# Design review: a nanobody against phosphoglycerate mutase

The target was phosphoglycerate mutase from Actinomycetaceae: MTEPATSSPATVTAPASDTNFAVETHDDGANRIVFVRHGQTDYNVERRFQGVIDRPLNTCGRKQAERAGEVLAKRVLSRSAQVGVSVASQTSNKVVIVCSPLSRASETAELMAGVFRAQGGDVEGPIVDERLIERNYGLFEGLTLPEAREKYPDLVDAWRQTGESGEASIEPSDVVGARVRDATFEAARQAPSDATVIVVAHGAAILRGLITCMGLNPLEFDAMRGLDNCHWSELVRVGGGGSGASGAPSFRLAAHNIGYREDVLGA

The starting binder was a nanobody (VHH) of 116 residues: QLQLVESGGGLVQAGGSLRLSCTASGSVTYMGWFRQGPGKEREFVAYIFVRDGSAYYADSVKGRFTISRDNAKNTLYLQMNSLKSEDTAVYYCAAFGASGSSGLVWGKGTRVTVSS

Modelled complex:
């Protein structure tokens, strides 16, 4: 999947002003995107930098994926556009799932797909998109913060000040954001307009992707926390896409870091 | 193990062009270039994803540099146009292997010097 053939100019046309904030349906793809962070791995428990190093889900992570799938399915499937509005469109059970190539994300996506299908979802995928891979943490890969500080004290100090370190070979946040946005917008554009696109990926990748999808710069904007394992965030399309000078779709954050409570029985 | 061999570095005048090459010995998920200028941190230049050819650039090189791949030769290219003195650096090929937990694999680097 590649960027669309049409150009995506930097200029955004004027947003809606004093109208109702109903979400408009657009023929150029899905209007709702949900980002899901993969389930727990042992590296998460050990608090190790886990970028492009491929670590599998642990038992807790697989249970998280199934439980998150159950909760998210109730939120996503059979959703009506608006309650009480006379709309010709039907409640949609269509879901398109795209995921990172790393096993922790792809297995989370497969488990969620199974749950969605069992609850009547019309699921396409999971479709692997390599651009959804986690932020590359370079020299820090596999280390805990104390181990990284012992081995590379100056690099850790530099990284903690800005969240960036070229010398540690850590992938720049704006590059991460751009590749995740491109993968996400292409998936949305290829999906039916009444489908929900589910993007299963990673903490750093999702955070930078969300910021970038909202038209903000992840090198400068730092007011958002990352997602917990198997939590999700939601973007909804607003305004016109692919018309006028901008051509780029506009999305707003509708929900951030949603998930089941840690105190839920059976977790 | 995955190995990378760079070539194409050299001396060039400002405004000129140069093309770097990097041949990979095995399968990769994506490849790219980093560079380290005198007294500076190593910085990202560009990535290309092997399967779909998607490319991403640092802001400082957008519009001047083009990354591409020859799949038959398993070779990565960086076409550098409109070179500036601040592009002077050692350029490192980097690749992300399809297997294992080794992370990023680096080449030994090739020196580019842009004279004013």
């Amino acid at each position: 999947m590649t960027e669309p053939a049409t150009s995506s100019p930097a200029t955004v046309t004027a947003p809606a002003s004093d109208t109702n904030f109903a979400v408009e349906t657009h023929d150029d793809g899905a209007n709702r995107i949900v980002f899901v962070r993969h389930g727990q791995t042992d590296y998460n428990v050990e608090r190790r930098f886990q970028g492009v190093i491929d670590r599998p889900l642990n038992t807790c992570g697989r249970k998280q994926a199934e439980r998150a799938g159950e909760v998210l399915a109730k939120r996503v499937l059979s959703r009506s556009a608006q309650v009480g509005v006379s709309v010709a469109s039907q409640t949609s059970n269509k879901v398109v799932i795209v995921c990172s190539p790393l096993s922790r994300a792809s297995e989370t996506a497969e488990l969620m797909a199974g749950v969605f299908r069992a609850q009547g979802g019309d699921v396409e995928g999971p479709i692997v998109d390599e651009r959804l891979i986690e932020r590359n943490y370079g020299l820090f890969e596999g280390l805990t913060l104390p181990e990284a500080r012992e081995k590379y004290p100056d690099l850790v100090d530099a990284w903690r000040q800005t969240g960036e370190s070229g010398e540690a070979s850590i992938e720049p946040s704006d590059v991460v954001g751009a590749r995740v946005r491109d993968a996400t917008f292409e998936a949305a554009r290829q999906a039916p307009s009444d489908a929900t696109v589910i993007v299963v990926a990673h903490g750093a990748a999702i955070l930078r992707g969300l910021i970038t999808c909202m038209g903000l710069n992840p090198l400068e904007f730092d007011a958002m926390r990352g997602l917990d394992n198997c939590h999700w965030s939601e973007l909804v399309r607003v305004g016109g896409g692919g018309s006028g000078a901008s051509g780029a779709p506009s999305f707003r954050l509708a929900a951030h870091n949603i998930g089941y409570r840690e105190d839920v029985l059976g977790a | 193990q995955l190995q990378l061999v760079e070539s194409g570095g050299g001396l060039v005048q400002a405004g000129g062009s140069l093309r770097l090459s990097c041949t990979a010995s095995g399968s990769v998920t994506y490849m790219g270039w980093f560079r380290q200028g005198p007294g500076k941190e190593r910085e990202f230049v560009a990535y290309i994803f092997v399967r779909d050819g998607s490319a991403y650039y640092a802001d400082s090189v957008k519009g001047r540099f083009t990354i591409s791949r020859d799949n038959a030769k398993n070779t990565l290219y960086l076409q550098m146009n409109s070179l500036k003195s601040e592009d002077t650096a050692v350029y490192y090929c980097a690749a992300f292997g399809a297997s294992g937990s080794s992370g990023l694999v680096w080449g030994k680097g090739t020196r580019v010097t842009v004279s004013s």

Residues are numbered sequentially along each chain, not by an antibody scheme. The site was rich in charged side chains. The target's helices contributed E130, R131, D174, V175, A178, R179 and D182, and its loops added V52, I53, I133, E167, S169, E171 and P172, among others. In the starting complex, the binder laid the aromatic residues F44, Y47, F49 and Y56 against the helical part, while its R42, F96, S101 and W106 met the loops.

All structures were computed, and each outcome came from comparing predicted interfaces rather than from measurement. Each trial mutated the best design up to that point, called the parent sequence, and was judged against it.

## Trial 1: Y47K

Binder Y47 lay against target E171 and V175, and Y47K exchanged its ring for a flexible, positively charged chain. The prediction was that this variant, if tested, would come out behind the parent sequence, so it was set aside. It could not be placed reliably on the target. Lysine might in principle have paired with E171, but it probably could not replace the broad packing surface of the ring.

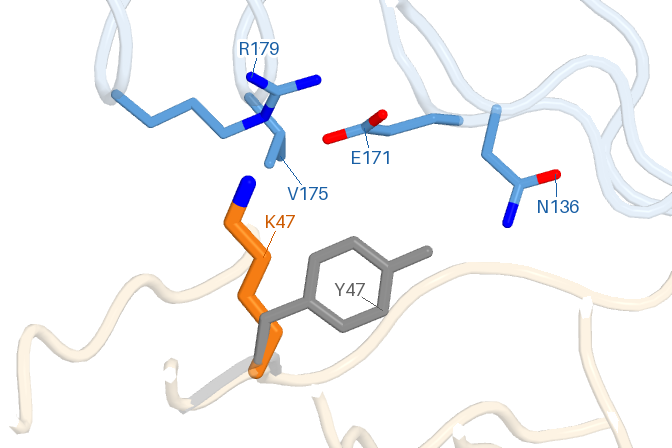
Y47K laid onto the parent's pose, with the old side chain in gray, the new one in orange and target N136, E171, V175 and R179 in blue. Only one of the repeated predictions is pictured each time, with dashes for its possible hydrogen bonds; only those that persist from model to model count as bonds in the text.

## Trial 2: D52S

D52S removed the charge from binder D52, which formed a salt bridge with target R131 but also sat near the like charge of target D129. Predicted binding improved greatly, and the mutation was carried forward.

The serine only grazed target E130 and R131. Elsewhere, binder Y47 gained hydrogen bonds to target E171 and R179, binder F34 met target S169, and binder Y56 lost its contact with R131. Relief of the repulsion from D129, together with the better seating of Y47, plausibly outweighed the lost salt bridge.

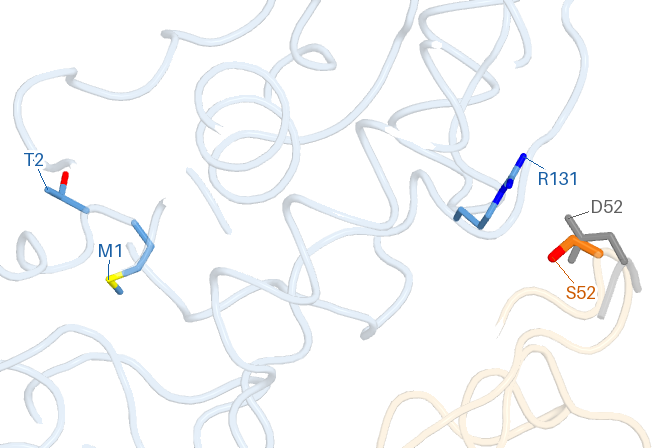
D52S on the binder, shown with target M1, T2 and R131.

## Trial 3: Y47R

Y47R replaced a binder tyrosine that now hydrogen-bonded to target E171 and R179 and rested against both, as well as V175. Modelling suggested far poorer binding, and the parent sequence stood. No dependable pose emerged. Like lysine, arginine removed the aromatic ring and would have brought a positive charge near target R179, and either effect could account for both results.

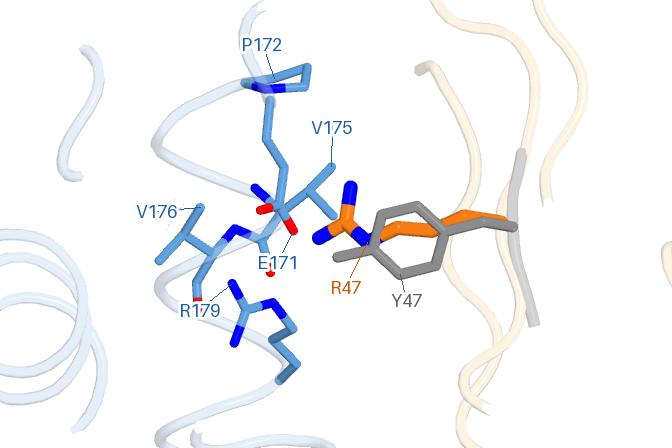
Y47R laid onto the parent's pose, with target E171, P172, V175, V176 and R179.

## Trial 4: Y56F

Binder Y56 lay along target V175, A178 and R179 and hydrogen-bonded to D182. Y56F kept the ring and deleted only its hydroxyl. The variant was predicted to bind much less tightly than the parent sequence and was dropped. Its position on the target was uncertain, but so large a loss from so small a change pointed to the hydrogen bond with D182 as an anchor.

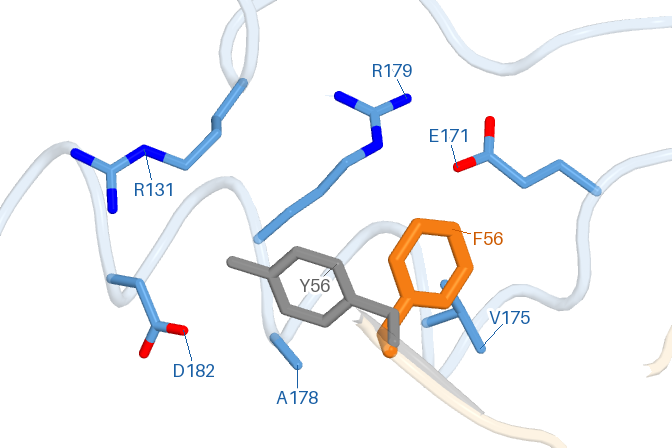
Y56F laid onto the parent's pose, with target residues including V175, A178, R179 and D182.

## Trial 5: Y56L

Y56L put a branched aliphatic chain in place of the same binder tyrosine, which spanned target V175, A178, R179 and D182. In a test, this variant would be expected to fall far behind the parent sequence, and it was not kept. The model gave no trustworthy contacts. Leucine is shorter than tyrosine and its side chain cannot donate a hydrogen bond, so hydrophobic character alone appeared insufficient here.

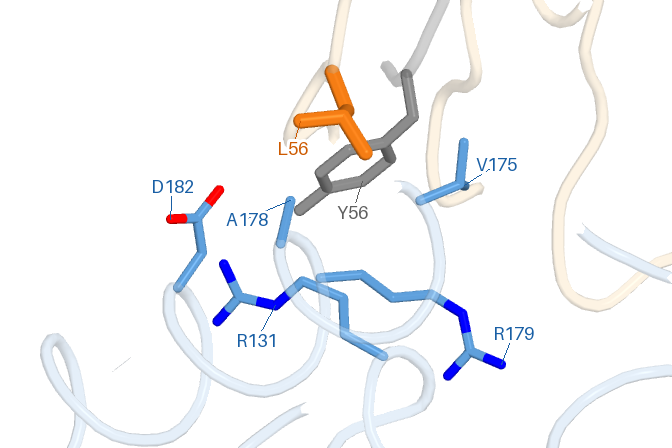
Y56L on the binder, shown with target R131, V175, A178, R179 and D182.

## Trial 6: T29I

Binder T29 rested against target E130, and T29I made this branched residue larger and nonpolar. Computed binding improved by a wide margin, and the variant became the parent sequence.

The isoleucine still touched E130. Binder S52 settled against target R131, while binder R51 lost a backbone hydrogen bond with E130. The added hydrocarbon may have covered the aliphatic stem of the glutamate better, although the contacts did not explain the size of the gain.

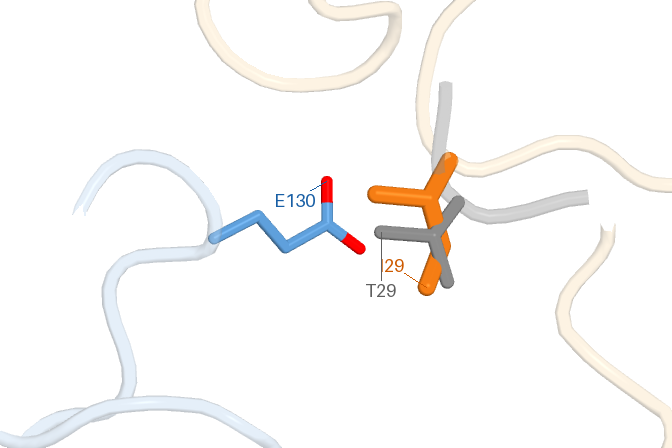
T29I on the binder, beside target E130.

## Trial 7: R51K and F96I

R51K shortened a basic binder residue that lay against target E130, and F96I replaced a ring that touched target V52 and I133. Evaluating the pair suggested better binding in the model, and both mutations were carried forward.

Binder K51 kept the contact with E130, while I96 retained target V52 but no longer reached I133. Binder S101 gained a main-chain hydrogen bond with the backbone of target D54, and binder Y30 lost a hydrogen bond to target N136. The smaller residue at 96 may have let the binder's loop settle differently, but neither mutation was tried alone, so neither could be given the credit.

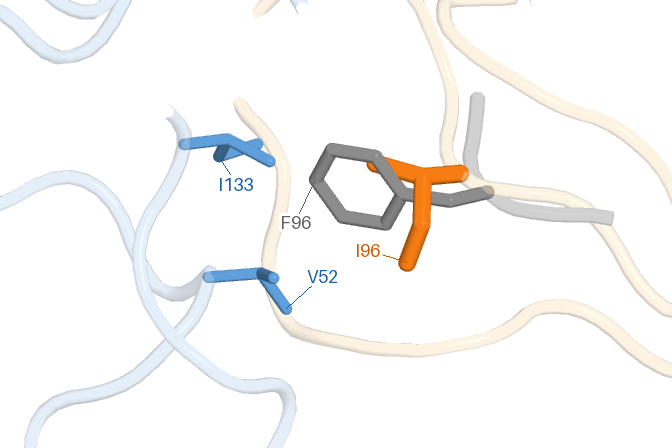
F96I on the binder, shown with target V52 and I133.

## Trial 8: I29R

By this point binder I29 touched target P101, E130 and I133, and I29R introduced a positive charge there. The variant was predicted to come out level with the parent sequence if tested, so isoleucine stayed.

The arginine kept the contacts with P101 and E130, and both it and binder K51 formed salt bridges with E130. The contact with I133 disappeared, as did the backbone bond between binder S101 and target D54. The new charge pairs seemed merely to offset those losses.

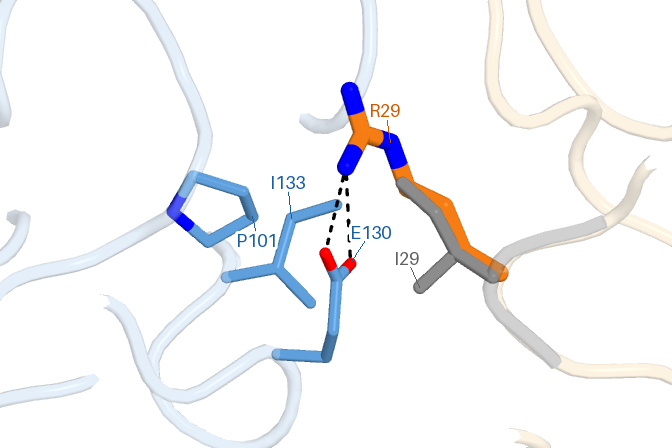
I29R on the binder, shown with target P101, E130 and I133.

## Trial 9: S101F

S101F placed a large ring at binder S101, which hydrogen-bonded to the backbones of target V52 and D54. Predicted binding was essentially unchanged, and the mutation was not adopted. The phenylalanine preserved the main-chain bond to D54 and lay against target D54, L102 and I133, but lost the bond to V52. Added packing apparently made up for the polar contact and did no more.

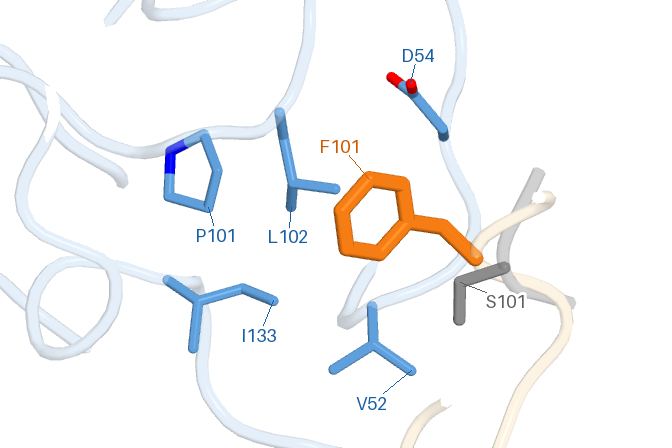
S101F on the binder, shown with target V52, D54, P101, L102 and I133.

## Trial 10: K51Q and Y56E

K51Q neutralized the binder lysine lying on target E130. Y56E put an acid in place of the tyrosine that covered target V175, A178 and R179 and bonded to D182. The calculation suggested much poorer binding, and both mutations were discarded.

The variant had no reliable placement. Glutamate lacked the ring and would probably have repelled D182. The earlier results at position 56 made Y56E the likelier cause, though the share of K51Q remained unknown.

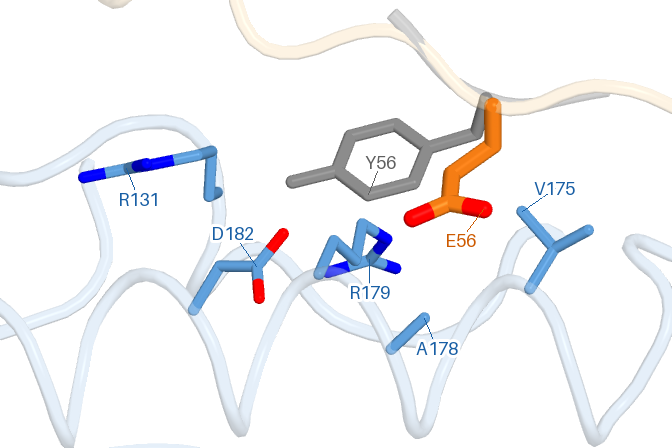
Y56E laid onto the parent's pose, with target R131, V175, A178, R179 and D182.

## Trial 11: S52V

Binder S52 sat against target R131, and S52V made it branched and nonpolar. The modelled complex held about as tightly as that of the parent sequence, which was retained. The valine kept the R131 contact and added a backbone hydrogen bond with target E130, while binder Y56 regained contact with R131. Position 52 therefore seemed not to need the serine hydroxyl, and the extra contacts brought no clear benefit.

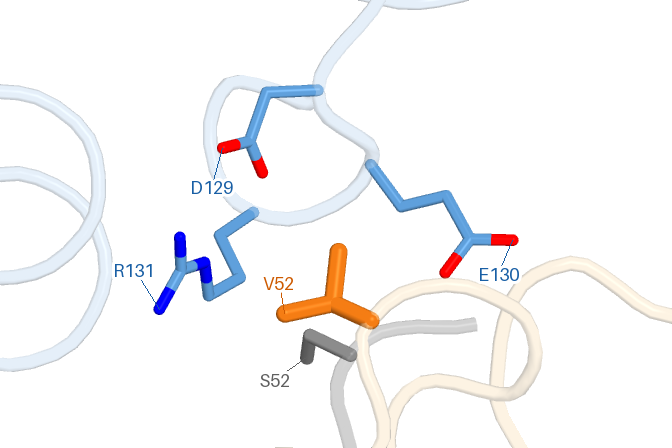
S52V on the binder, shown with target D129, E130 and R131.

## Trial 12: S52I and S101A

S52I enlarged the binder residue beside target R131, and S101A removed the hydroxyl from the serine bonded to the backbones of target V52 and D54. If tested, the pair would be expected to finish level with the parent sequence, and neither was kept.

The isoleucine still lay against R131, whereas the alanine only brushed target V52, I53 and D54. Both positions appeared tolerant, in line with their single mutations, although opposing effects could have cancelled.

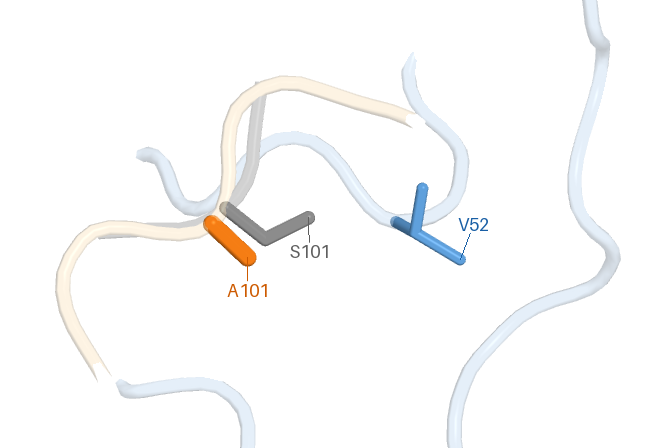
S101A on the binder, beside target V52.

## Trial 13: S54G and Y56I

S54G removed the binder side chain that hydrogen-bonded to target R131, and Y56I replaced the tyrosine on target V175, A178, R179 and D182. Predicted binding was sharply reduced, and the parent sequence stood. The pose was too uncertain to read. Isoleucine, like leucine, lacked both ring and hydroxyl, which could have explained the loss by itself, so the value of binder S54 stayed unresolved.

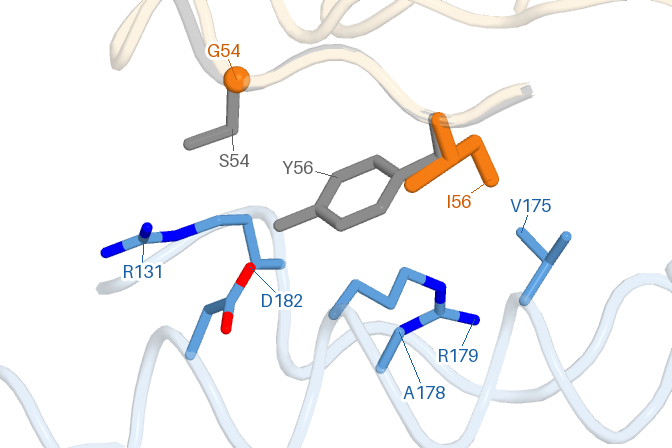
S54G and Y56I laid onto the parent's pose, with target R131, V175, A178, R179 and D182.

## Trial 14: Y56W

Y56W substituted a larger aromatic residue for the binder tyrosine that lay along the target helix and bonded to D182. Modelling indicated far poorer binding, and the mutation was rejected. No convincing arrangement of the complex was found. Tryptophan has both a ring and a hydrogen bond donor, but its bulk and the different position of that donor probably kept it from packing and reaching D182 as tyrosine did.

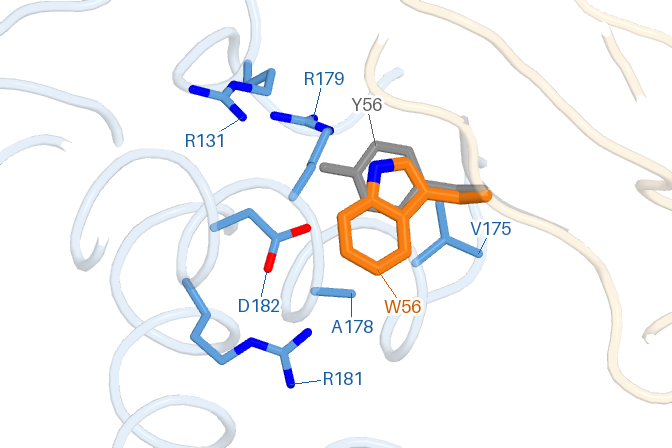
Y56W laid onto the parent's pose, with target R131, V175, A178, R179, R181 and D182.

## The final design

The best design came from trial 7 and carried T29I, R51K, D52S and F96I. It was predicted to bind far better than the starting nanobody, and its interface was modelled with confidence.

Its sequence was: QLQLVESGGGLVQAGGSLRLSCTASGSVIYMGWFRQGPGKEREFVAYIFVKSGSAYYADSVKGRFTISRDNAKNTLYLQMNSLKSEDTAVYYCAAIGASGSSGLVWGKGTRVTVSS

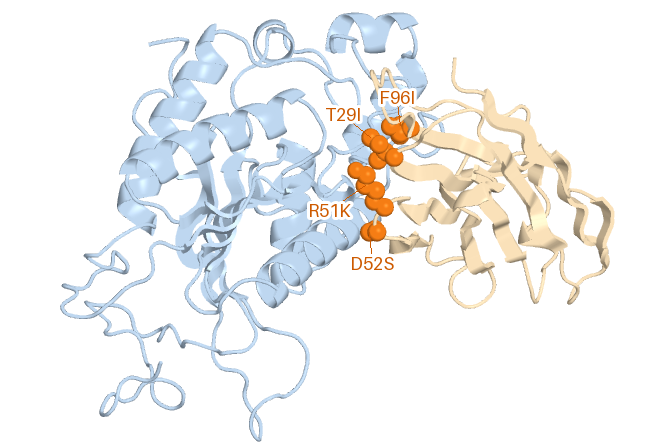
The whole final complex, with the target in pale blue, the binder in pale orange and the side chains changed by T29I, R51K, D52S and F96I as orange spheres.

## What this target wants from a binder

Above all, the predictions favored tyrosines at binder positions 47 and 56. Both lay against target V175, with Y47 hydrogen-bonding to target E171 and R179 and Y56 to target D182. Binder F44, F49 and W106 added packing, and binder R42 bonded to the backbone of target E167, but these four were never varied.

At binder position 52, near target D129 and R131, the predictions favored a neutral residue, with serine and valine about equal. At position 29, beside target E130, isoleucine was much preferred to threonine, and arginine matched it. Binder K51 and I96 were favored as a pair, while position 101 accepted small or large side chains.

The changes to avoid, on these predictions, were aspartate at 52, a basic residue at 47 and any of the tried replacements for Y56, even phenylalanine. Extra salt bridges or packing did not by themselves improve predicted binding, whereas every variant that gave up either tyrosine fell behind.